A minibinder against an SH3 domain-containing protein

The surface our binder covers is a patch of strands and loops, where a tryptophan, a phenylalanine and a tyrosine lie among acidic side chains. It belongs to an SH3 domain-containing protein from Actinomycetes.

Here is the target: MQQRDARDSLQIRTGERLKLADGSTVVVKDNPMDGVWLFCEYLNSPDSSLIGTEQPVYGTDVVDFVSEDTK

And here is the 90-residue starting binder: SRLRAERVLKKVRAIFLRALETGDLDTDAIAEQVVALHDFSDLEKNRLRLLVPAMFEHNAEEFKLLSPKESTDLLISEIAPHIRKYFANN

Co-folded model of the target and the binder:
């Protein structure tokens, strides 16, 4: 059984959904595996101007993986 | 190739160092200088235009504690894997 720490960006893969510290939910579009940055599309956010855009996300801003039980 | 990525990264380093040494941190302009170094794909141009300002903004407090050279090394450590991955795939 593998436990993954969302705060370690080297364990995050393309297509995964993440919760960010600002309350946003994103999906990973690319991980350059630098340990620092991810490129993510915003699915939801307190800042509605981000929704639907792809943005660089700093890896330590990730707080957890998002549950997919409600889809 | 790896050699092409290193040639681009050397030029990126010079751009970042000049900006940090002069204190002219117009990060959108810095991003455009980086984008102009190679005929990048449209997706990569967009990613670089977003990543460069984000890197400068995110590390701004650290720049206060570091020399321009140290700050440049920090930024290069963050962007180099991205640039290397682009050239490995293109």

Every structure and binding effect I describe is computed rather than measured. The binder meets the target with helices 3 and 4. Each step mutates the best design so far, which I call the parent sequence.

Step 1. We change arginine 47 to asparagine in helix 3, and glutamate 78 to glutamine and proline 81 to isoleucine in helix 4. Arg47 forms salt bridges with the target's Asp30 and Glu54 and touches Phe39. Glu78 contacts target Val36 and hydrogen-bonds to Trp37, while Pro81 meets Asp34. The variant is predicted to bind about as strongly as its parent. Asn47 hydrogen-bonds to Asp30, Gln78 makes a backbone hydrogen bond with Trp37, and Ile81 still meets Asp34. New packing by binder Leu43 and Leu50 may offset the lost salt bridges. We keep the parent sequence.

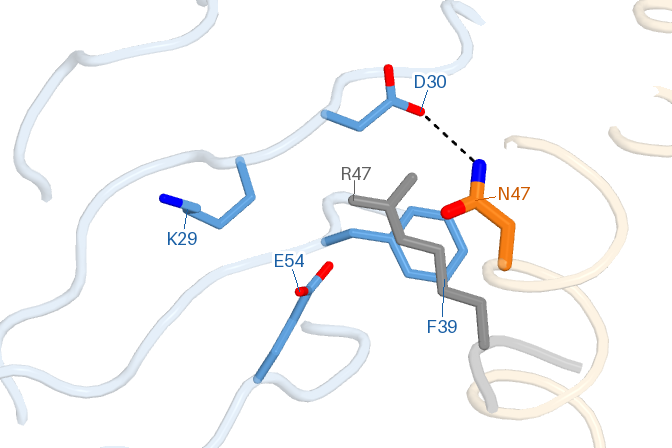
Arginine 47 to asparagine, with the old side chain gray, the new one orange, and target residues including Asp30, Phe39 and Glu54 blue. The close-ups each come from a single predicted structure, whose polar contacts are dashed; a bond that most other predictions lack is treated as absent in the text.

Step 2. We take arginine 47 to phenylalanine and leucine 51 to tyrosine. Arg47 pairs with two target acids, and Leu51, a turn along, rests against target Trp37 and Phe39. With these mutations, predicted affinity falls. No reliable pose emerges, but lost charge pairing and crowding are both plausible causes.

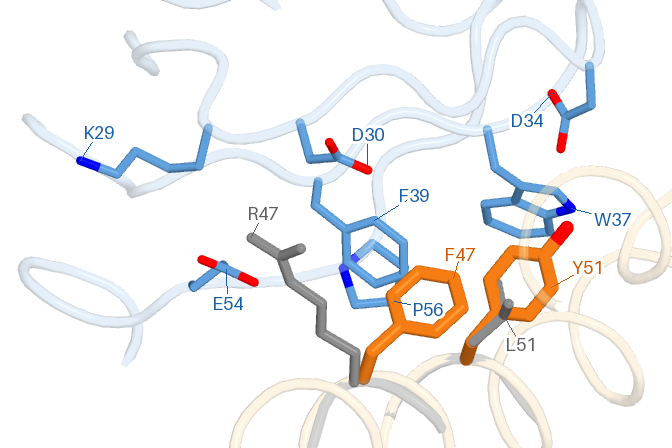
Arginine 47 to phenylalanine and leucine 51 to tyrosine, laid onto the parent's pose near target Asp30, Trp37 and Phe39.

Step 3. Now it is alanine 54 to proline, methionine 55 to histidine and histidine 82 to phenylalanine. The first two touch target Trp37 from helix 3, and His82 touches Phe39 from helix 4. Carrying these, the binder is impaired in modelled binding. Its placement is uncertain, though I suspect the proline, which tends to break helices.

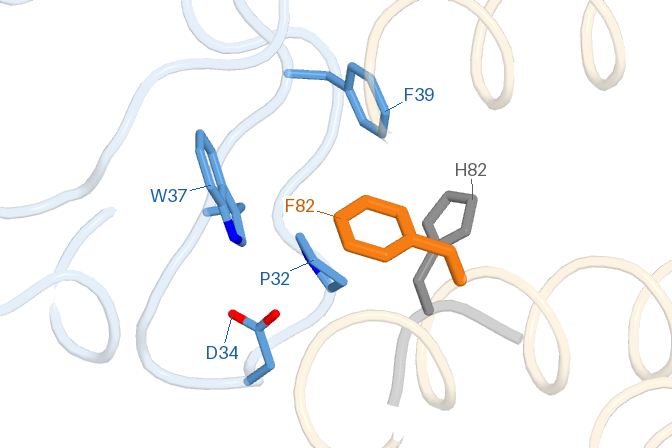
Histidine 82 to phenylalanine, beside target Pro32, Trp37 and Phe39.

Step 4. We try arginine 47 to lysine, leucine 50 to valine and glutamate 78 to arginine. On the target, Arg47 reaches the two acids, Leu50 covers Pro56, and Glu78 meets Val36 and Trp37. This variant is expected to be about as effective a binder, and the parent sequence stays. Lysine keeps the charge and valine stays nonpolar, which may help, but the new contacts cannot be assigned.

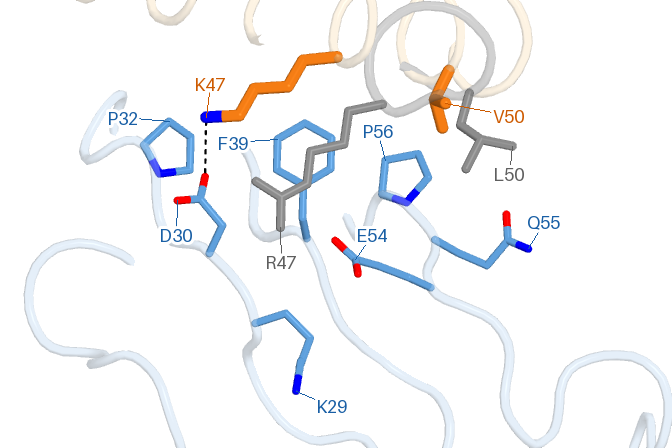
Arginine 47 to lysine and leucine 50 to valine, near target Asp30, Glu54 and Pro56.

Step 5. Here we have arginine 47 to lysine, leucine 51 to serine and glutamate 78 to glutamine. Arg47 supplies salt bridges, while Leu51 and Glu78 both touch target Trp37. Against the parent sequence, this combination likely loses on predicted binding. Without a trustworthy pose, I can only infer that serine is too small and polar to cover the aromatic rings.

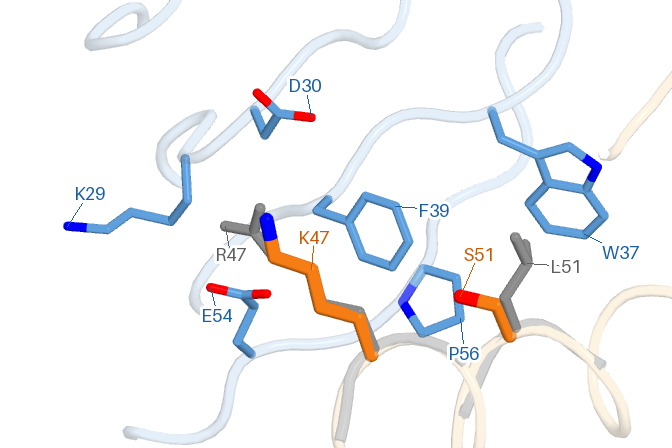
Arginine 47 to lysine and leucine 51 to serine, overlaid on the parent's pose by target Asp30, Trp37 and Phe39.

Step 6. We mutate arginine 47 to lysine, leucine 50 to isoleucine and leucine 51 to asparagine. The originals face the target's acids, its Pro56, and its Trp37 and Phe39, respectively. The variant is computed to be the weaker binder. Its geometry is unresolved, but Lys47 also appeared in a tie, so suspicion again falls on a polar residue at 51.

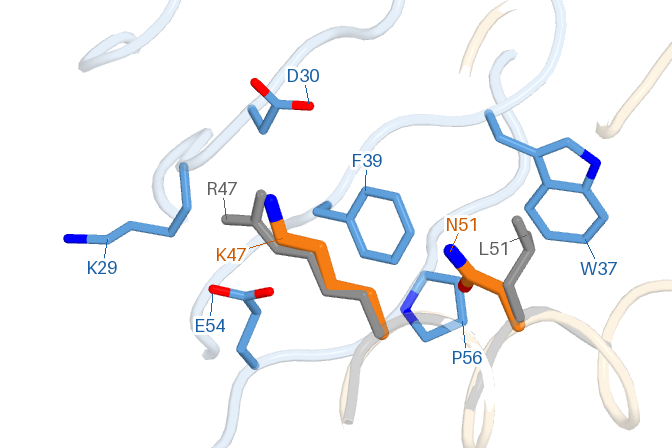
Arginine 47 to lysine and leucine 51 to asparagine, placed on the parent's pose near target Trp37, Phe39 and Glu54.

Step 7. We change leucine 50 to tryptophan, opposite target Pro56, and glutamate 78 to tryptophan, opposite Val36 and Trp37. With this pair, modelled affinity drops. There is no dependable structure, but two large rings may simply not fit.

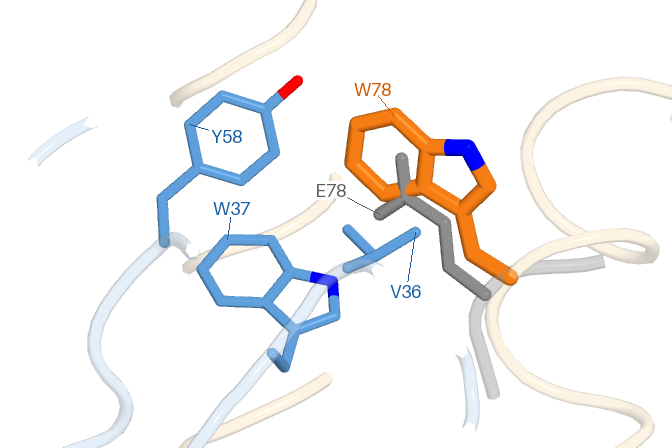
Glutamate 78 to tryptophan, with target Val36, Trp37 and Tyr58.

Step 8. Next come leucine 51 to isoleucine and methionine 55 to histidine, at two positions that lean on target Trp37. So changed, the binder is impaired in predicted binding. The contacts are unclear, though a differently branched chain and a polar ring might cover the tryptophan less well.

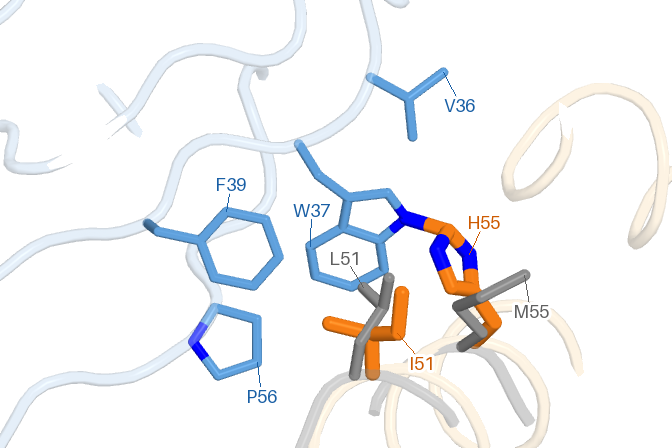
Leucine 51 to isoleucine and methionine 55 to histidine, around target Trp37 and Phe39.

Step 9. We take leucine 20 to phenylalanine in helix 1 and tyrosine 86 to tryptophan in helix 4. Neither original steadily touches the target. This variant is predicted to be a stronger binder, and it becomes the parent sequence. The new rings make no steady target contact either. Elsewhere, binder Asn59 and Glu78 gain hydrogen bonds to target Tyr58, Glu78's bond with Trp37 becomes a backbone one, and binder Ala54 and His58 leave Trp37. Perhaps the larger rings adjust how the helices sit, but the contacts offer no direct explanation.

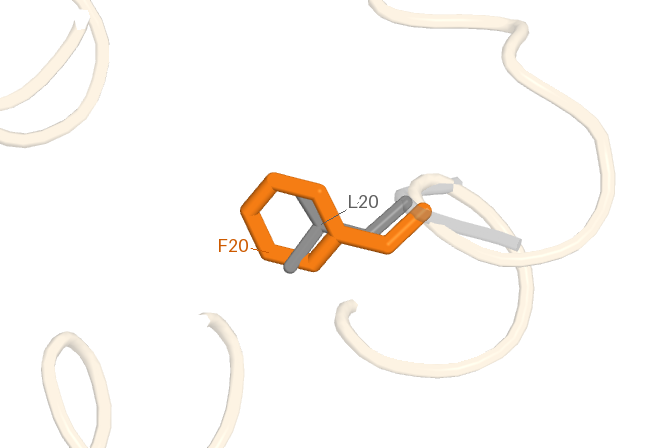
Leucine 20 to phenylalanine, with the old binder laid onto the new pose and no target residue near enough to draw.

Step 10. We mutate aspartate 28 to lysine in helix 2, leucine 50 to threonine, and asparagine 90 to glutamine at the chain's end. Only Leu50 has a steady target partner, Pro56. Against the parent sequence, this variant likely wins on predicted binding, by a wide margin, and we carry all three mutations forward. Thr50 still touches Pro56, while Lys28 and Gln90 make no steady contact. Binder Ala54 and His58 return to Trp37, Glu78 settles against Val36, and the hydrogen bonds gained in step 9 disappear. A more positive binder might suit this acidic target, but no single mutation can take the credit.

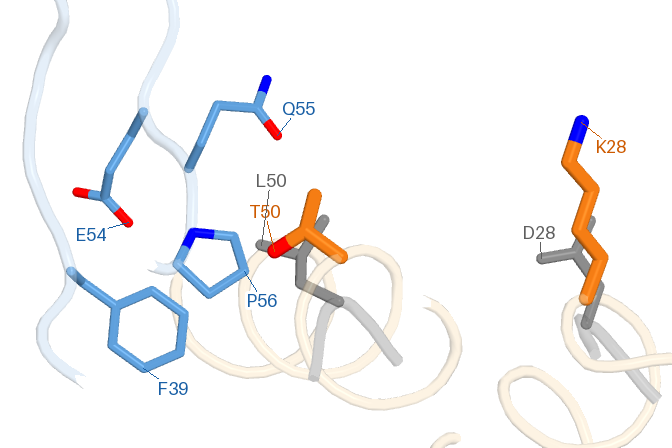
Leucine 50 to threonine and aspartate 28 to lysine, with target Phe39, Glu54 and Pro56 drawn.

Step 11. Along helix 3, we change leucine 43 to phenylalanine, threonine 50 to glutamate and methionine 55 to leucine. Leu43 grazes target Glu54, Thr50 meets Pro56, and Met55 meets Trp37. The variant is computed to be by far the weaker binder. I cannot place it reliably, but Glu50 could be repelled by the target's Glu54.

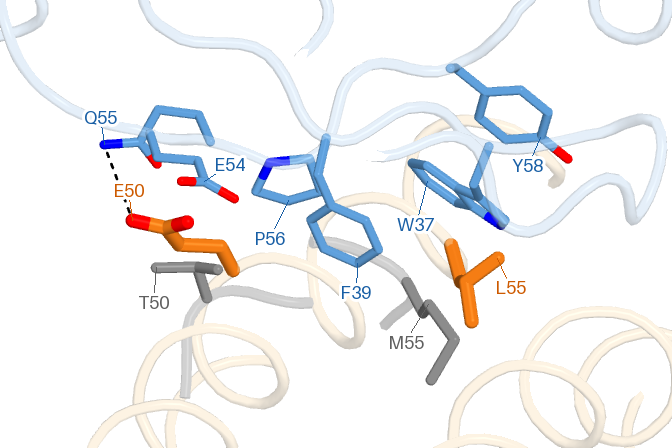
Threonine 50 to glutamate and methionine 55 to leucine, near target Trp37, Glu54 and Pro56.

Step 12. We try leucine 43 to valine, arginine 47 to glutamine and histidine 82 to tryptophan. The first two face target Glu54. His82 now touches target Pro32, Trp37 and Phe39 and hydrogen-bonds to Trp37's backbone. With these mutations, predicted affinity falls steeply. The pose is doubtful, but glutamine cannot form salt bridges, and tryptophan may overfill the histidine's niche.

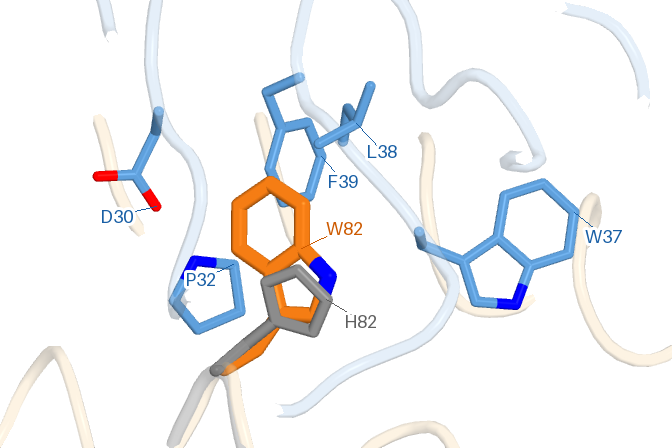
Histidine 82 to tryptophan, superimposed on the parent's pose among target Pro32, Trp37 and Phe39.

Step 13. We change alanine 54 to leucine and methionine 55 to lysine, where both originals lie against target Trp37. Carrying the pair, the binder is severely impaired in modelled binding. No clear arrangement emerges, though added bulk and charge beside the ring could each be costly.

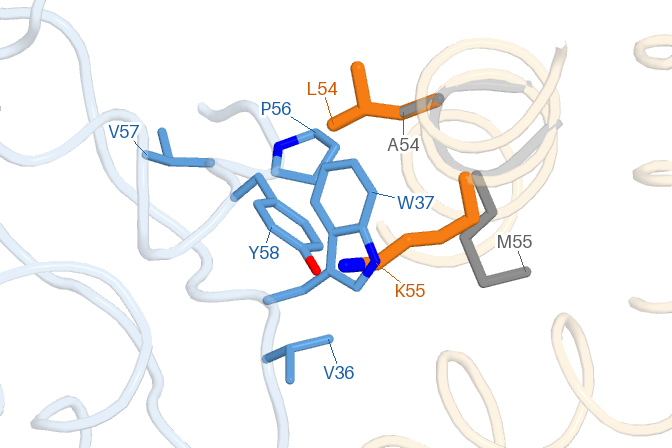
Alanine 54 to leucine and methionine 55 to lysine, laid onto the parent's pose beside target Trp37 and Tyr58.

Step 14. Now we have leucine 43 to lysine, methionine 55 to phenylalanine and proline 81 to leucine. On the target, Leu43 brushes Glu54, Met55 touches Trp37, and Pro81 fits against the loop residues Pro32, Asp34 and Gly35. This variant is expected to be a much weaker binder. Its contacts are unknown, and since isoleucine at 81 appeared in a tie, I lean toward blaming the rigid ring at 55.

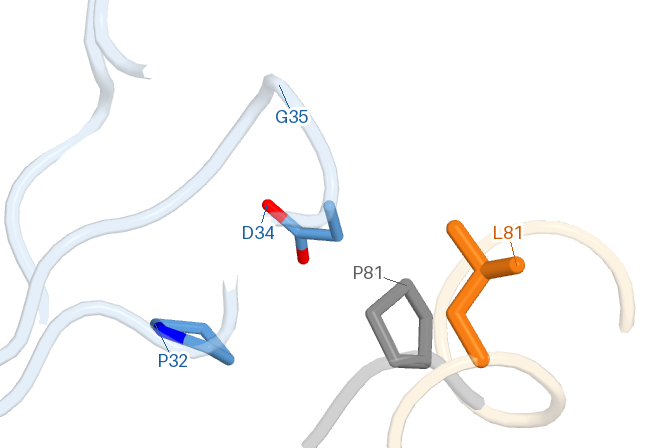
Proline 81 to leucine, by target Pro32, Asp34 and Gly35.

Step 15. We take arginine 47 to histidine, leucine 51 to phenylalanine and, in helix 4, lysine 85 to leucine. Arg47 and Lys85 both pair with target Asp30, and Leu51 spans Trp37 and Phe39. Against the parent sequence, this set likely loses heavily on predicted binding. Lacking a credible pose, I would point to Asp30 losing both positive partners, and perhaps to crowding at 51.

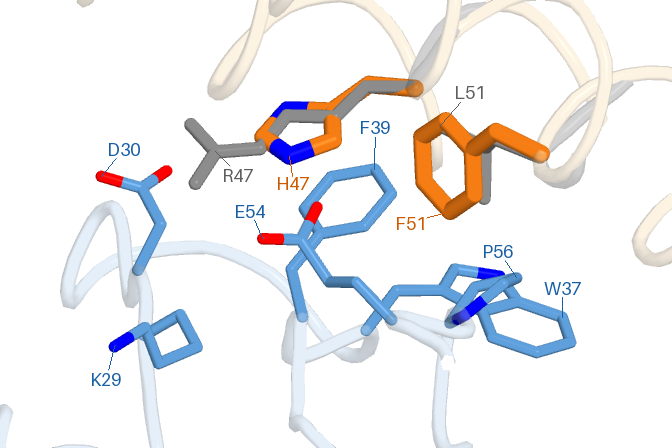
Arginine 47 to histidine and leucine 51 to phenylalanine, overlaid on the parent's pose near target Asp30, Trp37 and Phe39.

Step 16. We mutate leucine 17 to arginine in helix 1, threonine 50 to leucine and glutamate 78 to glutamine. Leu17 has no steady target contact, Thr50 touches Pro56, and Glu78 meets Val36 and Trp37. The variant is predicted to bind neither appreciably more nor less strongly, so the parent sequence stays. Arg17 finds no steady partner, Leu50 covers Pro56, and Gln78 keeps the packing and the hydrogen bond to Trp37. This suggests that neither threonine at 50 nor a charge at 78 is essential.

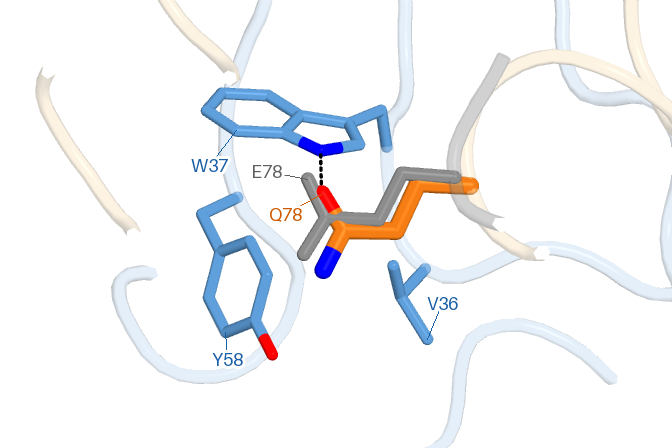
Glutamate 78 to glutamine, with target Val36, Trp37 and Tyr58.

The best design, then, comes from step 10 and carries Phe20, Lys28, Thr50, Trp86 and Gln90. Its interface is modelled with confidence, and it is predicted to bind far better than the starting design.

Here is its sequence: SRLRAERVLKKVRAIFLRAFETGDLDTKAIAEQVVALHDFSDLEKNRLRTLVPAMFEHNAEEFKLLSPKESTDLLISEIAPHIRKWFANQ

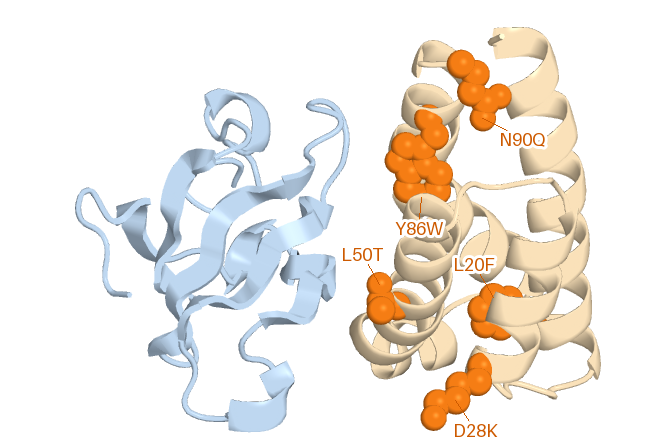
The whole final complex, with the target pale blue, the binder pale orange, and side chains that differ from the start as orange spheres.

So what does this target want? The predictions favor a close nonpolar cover for its Trp37 and Phe39, built from the binder's Leu51, small Ala54 and flexible Met55, flanked by His58 and a hydrogen-bonding His82. They favor positive side chains at 47 and 85 facing the target's acids, and accommodate a compact proline at 81 against its loop. Position 50 accepts threonine or leucine, and 78 accepts glutamate or glutamine.

Because the mutations came in groups, the warnings are inferences. The predictions argue against polar or aromatic residues at 51, proline or bulk at 54, replacing Met55, an acid at 50, and larger rings at 82. Both predicted gains leave those central nonpolar residues in place and include mutations outside the contact surface.